The target was a PqqD family protein from Streptococcus, possibly a single domain of it.

Target sequence: MFNKESKSRLKIIKQDTGAIVFDKNQGIYFQTNDVGVKILELLSKNESEEEIVSAISVAYSIEIDVAKQDVKDFIQSLKKGGL

Starting binder sequence: SEEMERLKEELREINKRIMELLDELDEAGDEDEEIKRLLVKYANEFVEVLEELDPEAAEKFRKAMESPGAEAVPQLPLDPEKLDKFLEEIAASQ

Computed backbone of the complex, before any changes:
């Protein structure tokens, strides 16, 4: 589960589109797109997965079932990286 | 090869610099835009050097921005132990 402590240790450096995210605790960094940045921001505000899916669907005009799968896959990736 | 080892050493130096910059950014309260610019610069340089060692690995990380529904977020190793493991896996795959 992403939490406040994990959020405060991530450095999210925005680029023209997307961001580079550094995680010193896990000893890794990665790139993500604008959707990924938005998911990270919503996680840092302690929004539920359902709330995140709804926000992403509306914000990016993505079908709700597609948004659900994208959010699920992204969050699962973060858990594999130890976020 | 000597060229491959030189490239690996370059990756180690890049990551040392990134770690130092992350510590400096923490001390600056996350508000130093020059440090942020340098972090982006060195992260991009890591991928450019990685492309010379393993073009497929570099392409995978570049495509992360276009890859909705990927099983995992492609991750670059930052700390020295993870980098060394990553480099050994590249050598084994060639």
């Amino acid at each position: 589960m992403f939490n406040k402590e994990s959020k405060s240790r991530l450095k999210i450096i925005k680029q023209d589109t997307g961001a580079i995210v550094f995680d010193k605790n896990q000893g890794i960094y990665f790139q993500t797109n604008d959707v990924g940045v938005k998911i990270l921001e919503l996680l840092s505000k302690n929004e539920s997965e359902e709330e995140i899916v709804s926000a992403i669907s509306v914000a990016y005009s993505i079908e709700i079932d597609v948004a659900k799968q994208d959010v699920k896959d992204f969050i699962q990736s973060l858990k594999k990286g130890g976020l | 090869s000597e060229e491959m080892e030189r490239l690996k050493e370059e990756l180690r130096e890049i990551n040392k610099r990134i770690m130092e910059l992350l510590d400096e950014l923490d001390e600056a309260g996350d508000e130093d835009e020059e440090i942020k610019r340098l972090l982006v610069k060195y992260a991009n340089e890591f991928v450019e050097v990685l492309e010379e060692l393993d073009p497929e690995a570099a392409e995978k990380f570049r495509k992360a921005m276009e890859s909705p529904g990927a099983e995992a977020v492609p991750q670059l190793p930052l700390d020295p132990e993870k980098l060394d493991k990553f480099l050994e896996e590249i050598a084994a795959s060639q």

All structures and binding effects described here were predicted by computation, and none was measured in the laboratory.

For the first mutant, L25I, the predicted outcome was no change in affinity. Leu25, in the binder's first helix, lay against target Lys11, and the similarly nonpolar isoleucine did the same. The starting design remained the baseline.

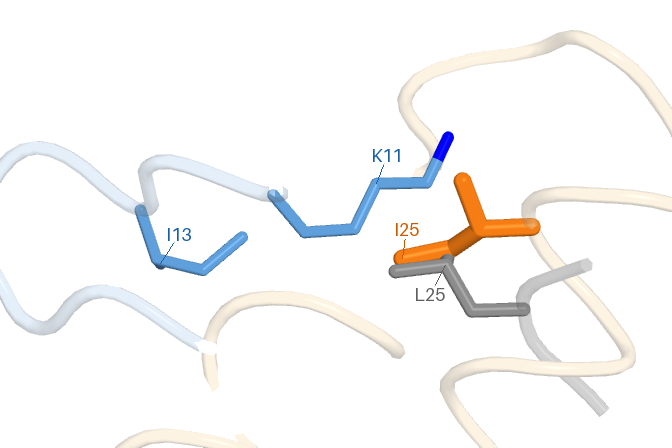
L25I near target Lys11 and Ile13, with the old side chain in gray, the new one in orange and target residues in blue. Dashes in these pictures mark polar contacts in a single prediction; the discussion ignores those that don't recur across predictions.

Where D26E and P68Y were made together, predicted affinity was preserved. In the first helix, binder Asp26 had formed salt bridges with target Lys11 and Lys24, whereas the longer glutamate only grazed Lys11. The new loop tyrosine merely brushed target Asn33. Neither substitution was kept.

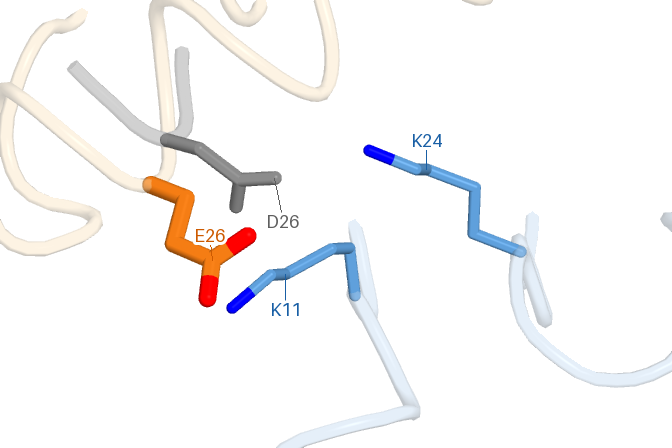
D26E with target Lys11 and Lys24.

G69R was judged a probable gain in computed affinity. Gly69, in a binder loop, had hardly reached target Asp70. Arginine formed a salt bridge with that aspartate, rested against target Val66 and hydrogen-bonded through its backbone to target Asn33. Pairing a long, positive side chain with an available carboxylate plausibly explained the gain, and this mutant became the baseline.

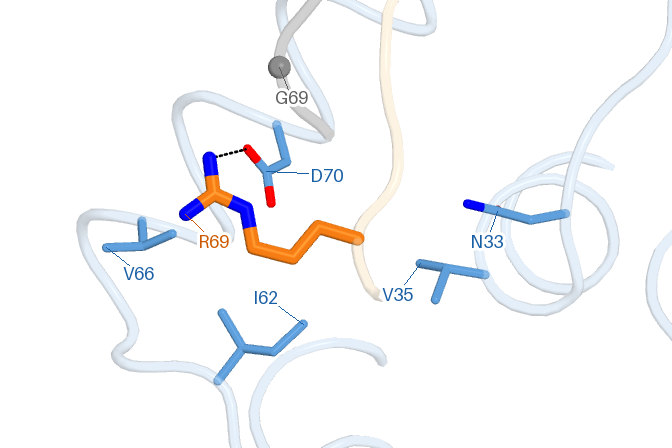
G69R with target Asn33, Val66 and Asp70, the old binder laid onto the new pose.

The F61N/M65A mutant appeared to bind more strongly than the baseline in the model. In the third helix, binder Phe61 had contacted target Phe30 and Gln31, and Met65 had contacted Gln31 and Thr32. Asn61 scarcely met Gln31, and Ala65 retained only that partner, while binder Gln75 gained a hydrogen bond to the backbone of target Leu78. Removing bulk may have let the adjoining loop settle, although neither substitution could be credited alone. Both were carried forward.

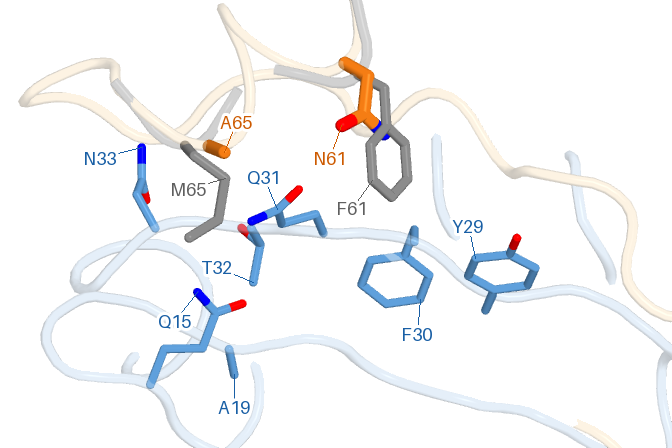
F61N and M65A near target Phe30, Gln31, Thr32 and Asn33.

Binding of the A70P mutant was predicted to be weaker than that of the baseline. Binder Ala70 sat in a loop against target Val35 and Phe74. Proline also reached target Ile39 and Asp70, but binder Gln75 lost its hydrogen bonds to the target backbone. The larger ring may have displaced the loop, and it was not retained.

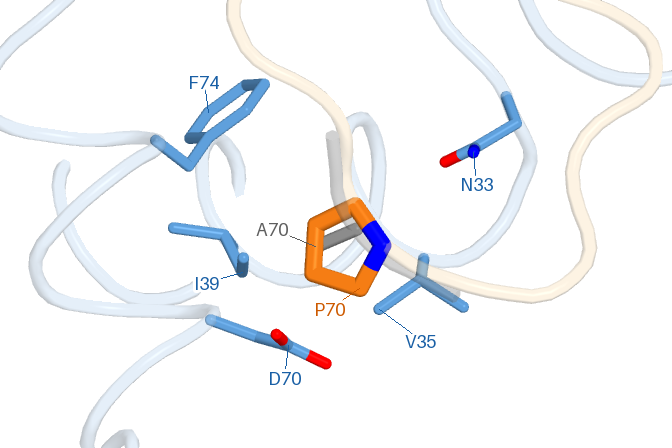
A70P with target Val35, Ile39, Asp70 and Phe74.

Against the baseline, L78K was computed to bind far worse. The binder's loop residue Leu78 had covered target Gly27, Ile28 and Tyr29 and shared a backbone hydrogen bond with Gly27. Lysine made no stable contact, and binder Ala43 and Phe46 also left Tyr29. A charge seemed poorly suited to this largely nonpolar patch, so leucine stayed.

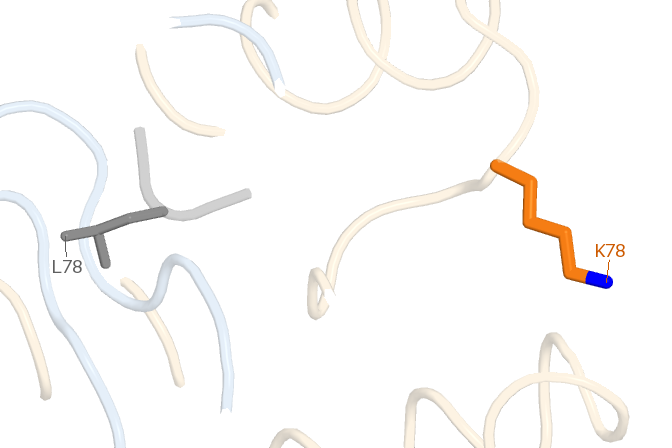
L78K, with the old binder laid onto the new pose and no target residue close enough to be drawn.

For V40N with V73I, the predicted outcome was a loss of affinity. In the second helix, binder Val40 had touched target Ile13, Gln15 and Ile20; asparagine instead hydrogen-bonded to Gln15 and the backbone of target Lys14. In the loop, isoleucine kept the contacts of binder Val73 with target Phe30, Phe74 and Ser77 and extended to target Leu78. Lost hydrophobic contact at position 40 or crowding at 73 could have been responsible. Both were dropped.

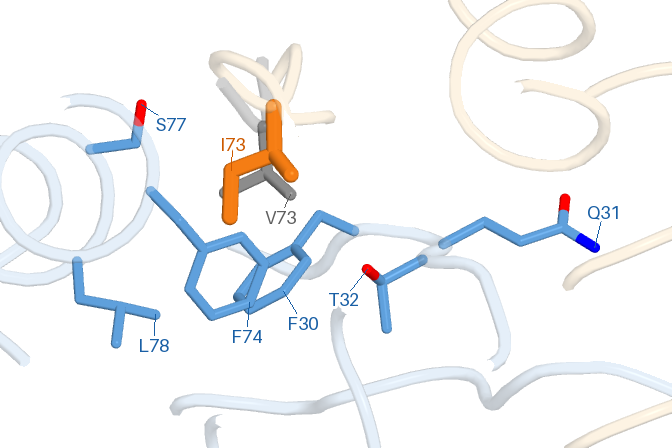
V73I with target Phe30, Phe74, Ser77 and Leu78.

With A43L, modelled affinity fell. Ala43, in the binder's second helix, fitted against target Ile20 and Tyr29. Leucine additionally reached target Phe22 and Gln31, but binder Gln75 lost contacts with target Leu78 and Gly81. The larger side chain may have pushed the partners out of register, and alanine was kept.

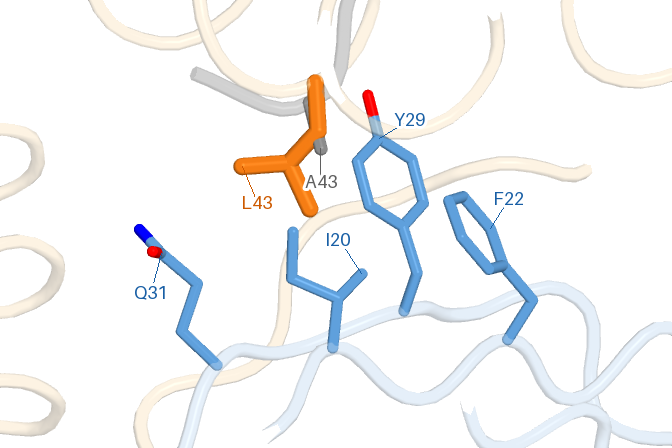
A43L with target Ile20, Phe22, Tyr29 and Gln31.

Q75M was assessed as a likely gain in predicted affinity. The binder's loop glutamine had touched target Ile28 and Gly81 and hydrogen-bonded to the backbone of target Ser77, Leu78 and Gly81. Methionine gave up those bonds but nestled among target Ile28, Phe30, Leu78 and Gly81, and binder Ala64 gained a backbone hydrogen bond with target Asn33. A flexible, nonpolar side chain apparently suited this hydrophobic site better. The mutant became the baseline.

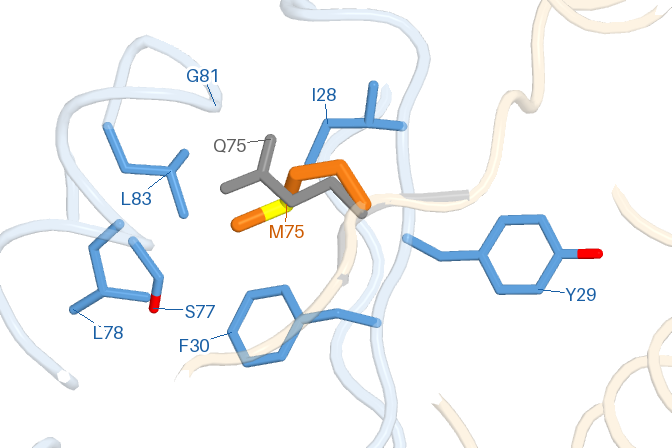
Q75M with target Ile28, Phe30, Ser77, Leu78 and Gly81.

The P77W mutant appeared in the prediction to bind far less strongly than the baseline. Binder Pro77 only skimmed target Gly27 and Tyr29, and tryptophan leaned on target Ile28. The contacts did not explain so large a loss, although proline may have shaped the loop for the backbone hydrogen bonds on either side. It was left in place.

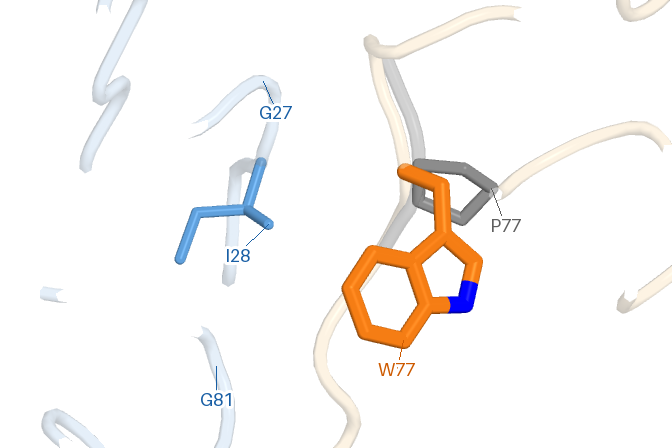
P77W with target Gly27, Ile28 and Gly81.

Binding of the L76F mutant was computed to be weaker than that of the baseline. Like the loop leucine it replaced, phenylalanine lay on target Tyr29 and hydrogen-bonded with it through the backbone. However, binder Met75 lost target Ile28, Ala70 lost target Phe74 and Ala64 lost a bond to target Asn33. The aromatic ring may have shifted the loop, and it was not adopted.

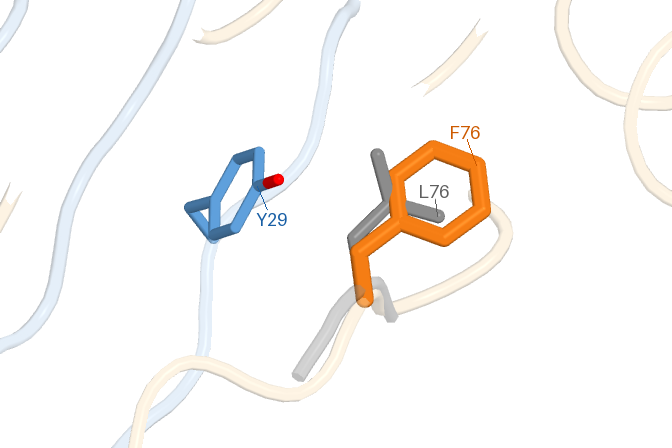
L76F with target Tyr29.

Relative to the baseline, D30N was equivalent in predicted binding. The salt bridge from the binder's loop residue Asp30 to target Lys11 became a neutral hydrogen bond, and binder Leu25 came into contact with the lysine. The charge seemed dispensable here, but the baseline was unchanged.

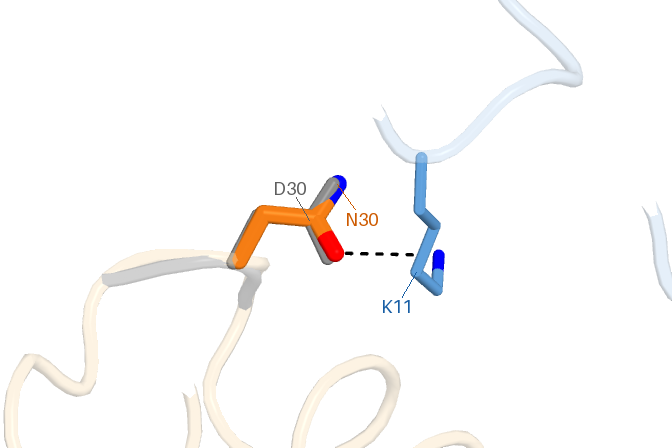
D30N with target Lys11.

For F46E, the predicted outcome was a large loss of affinity. Phe46, in the binder's second helix, rested on target Tyr29. Glutamate still touched the tyrosine and hydrogen-bonded to it, but binder Leu22 lost target Lys11 and Ala64 lost its bonds to target Asn33. The new bond probably could not repay placing a charge in a hydrophobic cluster. Phenylalanine was retained.

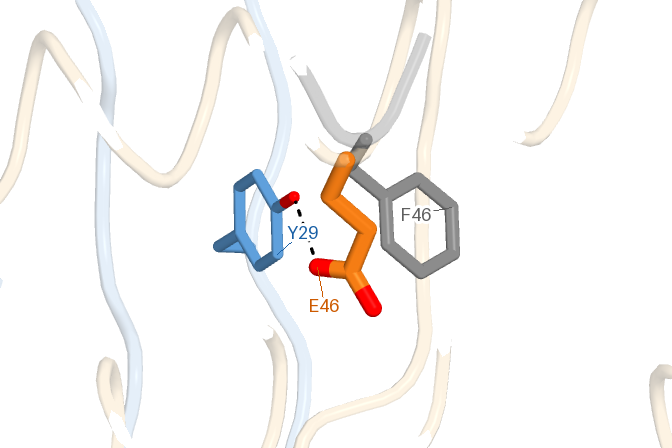
F46E with target Tyr29.

Where A65M and L76A were combined, predicted affinity dropped sharply. Restored to the third helix, binder Met65 touched target Gln31, Thr32 and Asn33. Binder Ala76 kept the backbone bond and a contact with target Tyr29, but Ala43 lost that residue, and Leu22 and Asp30 lost close contact with target Lys11. Renewed bulk at 65, reduced cover of the tyrosine at 76, or both may have been the cause. Neither was kept.

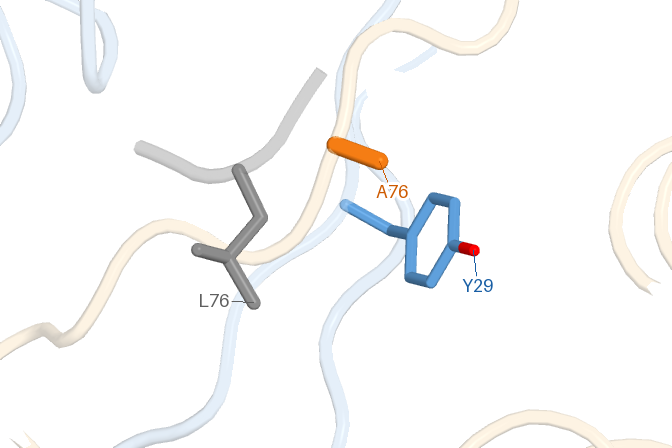
L76A with target Tyr29.

N15I was judged to make probably no real difference to computed affinity. Asn15, in the binder's first helix, had hydrogen-bonded to target Tyr29, whereas isoleucine had no lasting target contact. Binder Ala43 gained a backbone hydrogen bond to the tyrosine, which may have compensated. The baseline stood.

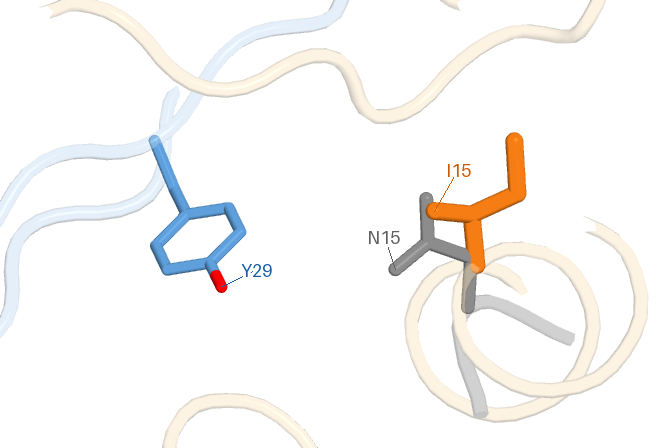
N15I with target Tyr29.

The M75W mutant seemed to bind less strongly than the baseline in the model. Tryptophan kept the methionine's partners, added target Tyr29 and Leu83, and hydrogen-bonded to the backbone of target Ser77, while binder Ile18 lost Tyr29. The site apparently accommodated a pliable chain better than a broad, rigid ring, and methionine stayed.

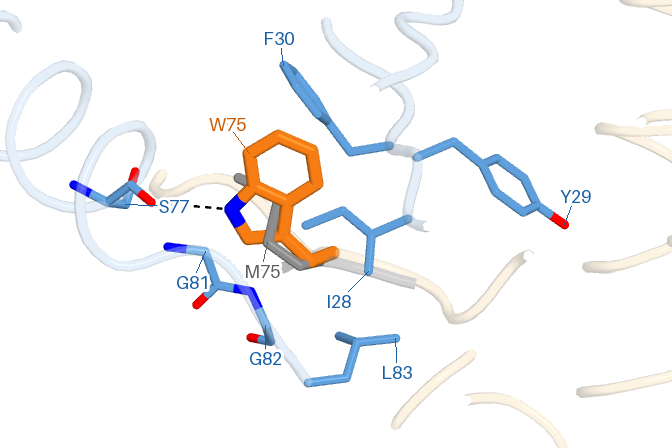
M75W with target Ile28, Tyr29, Phe30, Ser77 and Leu83.

Binding of the A70R mutant was predicted to be weaker than that of the baseline. Arginine kept the alanine's contacts with target Val35 and Phe74 and added target Gly36 and Ile39, but formed no salt bridge. Its neighbor, binder Arg69, also lost close contact with target Asp70. As with proline, a larger residue seemed to fit this nonpolar site poorly, and it was discarded.

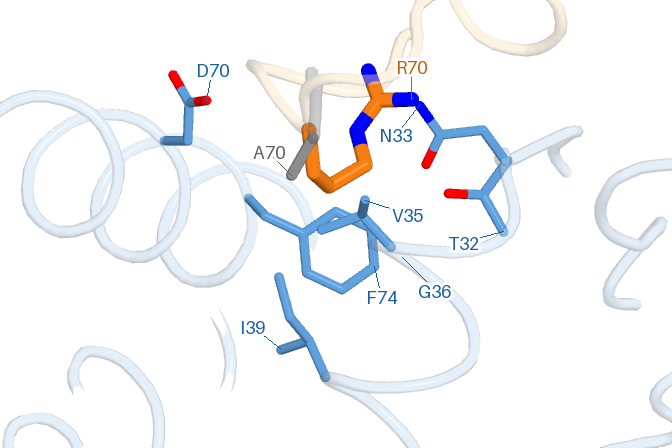
A70R with target Val35, Gly36, Ile39 and Phe74.

Compared with the baseline, N44H was about equal in predicted binding. Asn44, in the binder's second helix, made only glancing contact with target Ile20 and Gln31. Histidine hydrogen-bonded to target Gln15, apparently to little effect, and was not carried forward.

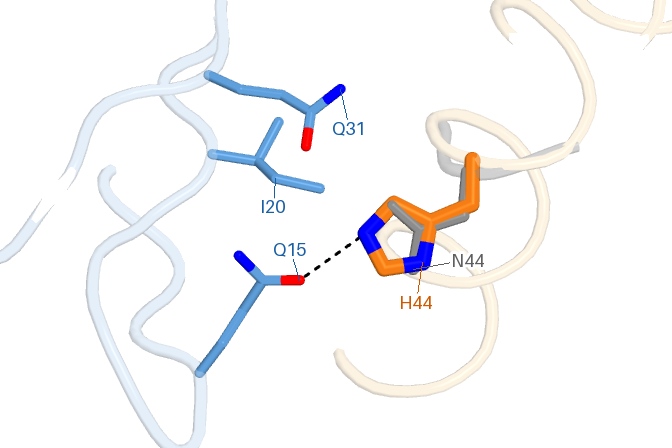
N44H with target Gln15, Ile20 and Gln31.

The best design thus carried F61N, M65A, G69R and Q75M, and was predicted to bind far better than the starting design.

Final binder sequence: SEEMERLKEELREINKRIMELLDELDEAGDEDEEIKRLLVKYANEFVEVLEELDPEAAEKNRKAAESPRAEAVPMLPLDPEKLDKFLEEIAASQ

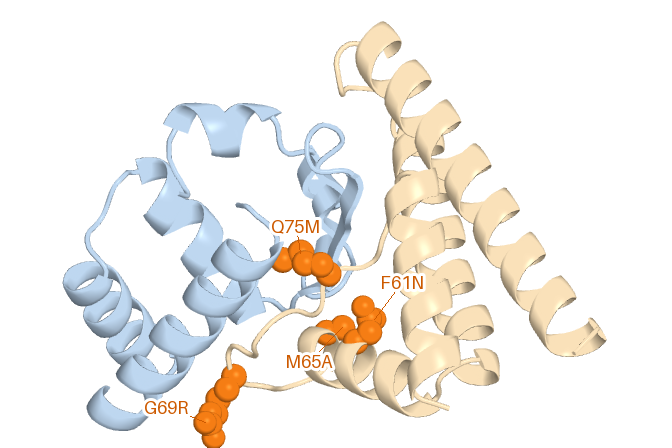
The whole final complex, with the target in pale blue, the binder in pale orange and side chains that differ from the start as orange spheres.

Overall, the predictions favored hydrophobic cover of the target strand around Tyr29, supplied by binder Phe46, Leu76 and Leu78, with backbone hydrogen bonds from the last two and Pro77 between them. They also favored flexible, nonpolar Met75 against target Ile28 and Phe30, positive Arg69 opposite target Asp70, and small alanines at binder positions 43 and 70. Asn61 and Ala65 were supported only as a pair, as was keeping Val40 and Val73. The binder's contacts with target Lys11 tolerated conservative changes, and positions 15 and 44 were similarly permissive. The predictions argued against charge at binder positions 46 and 78, replacing Pro77 with tryptophan, aromatic bulk at 75 or 76, and enlarging either of the alanines at 43 and 70, even when the larger residue touched more of the target.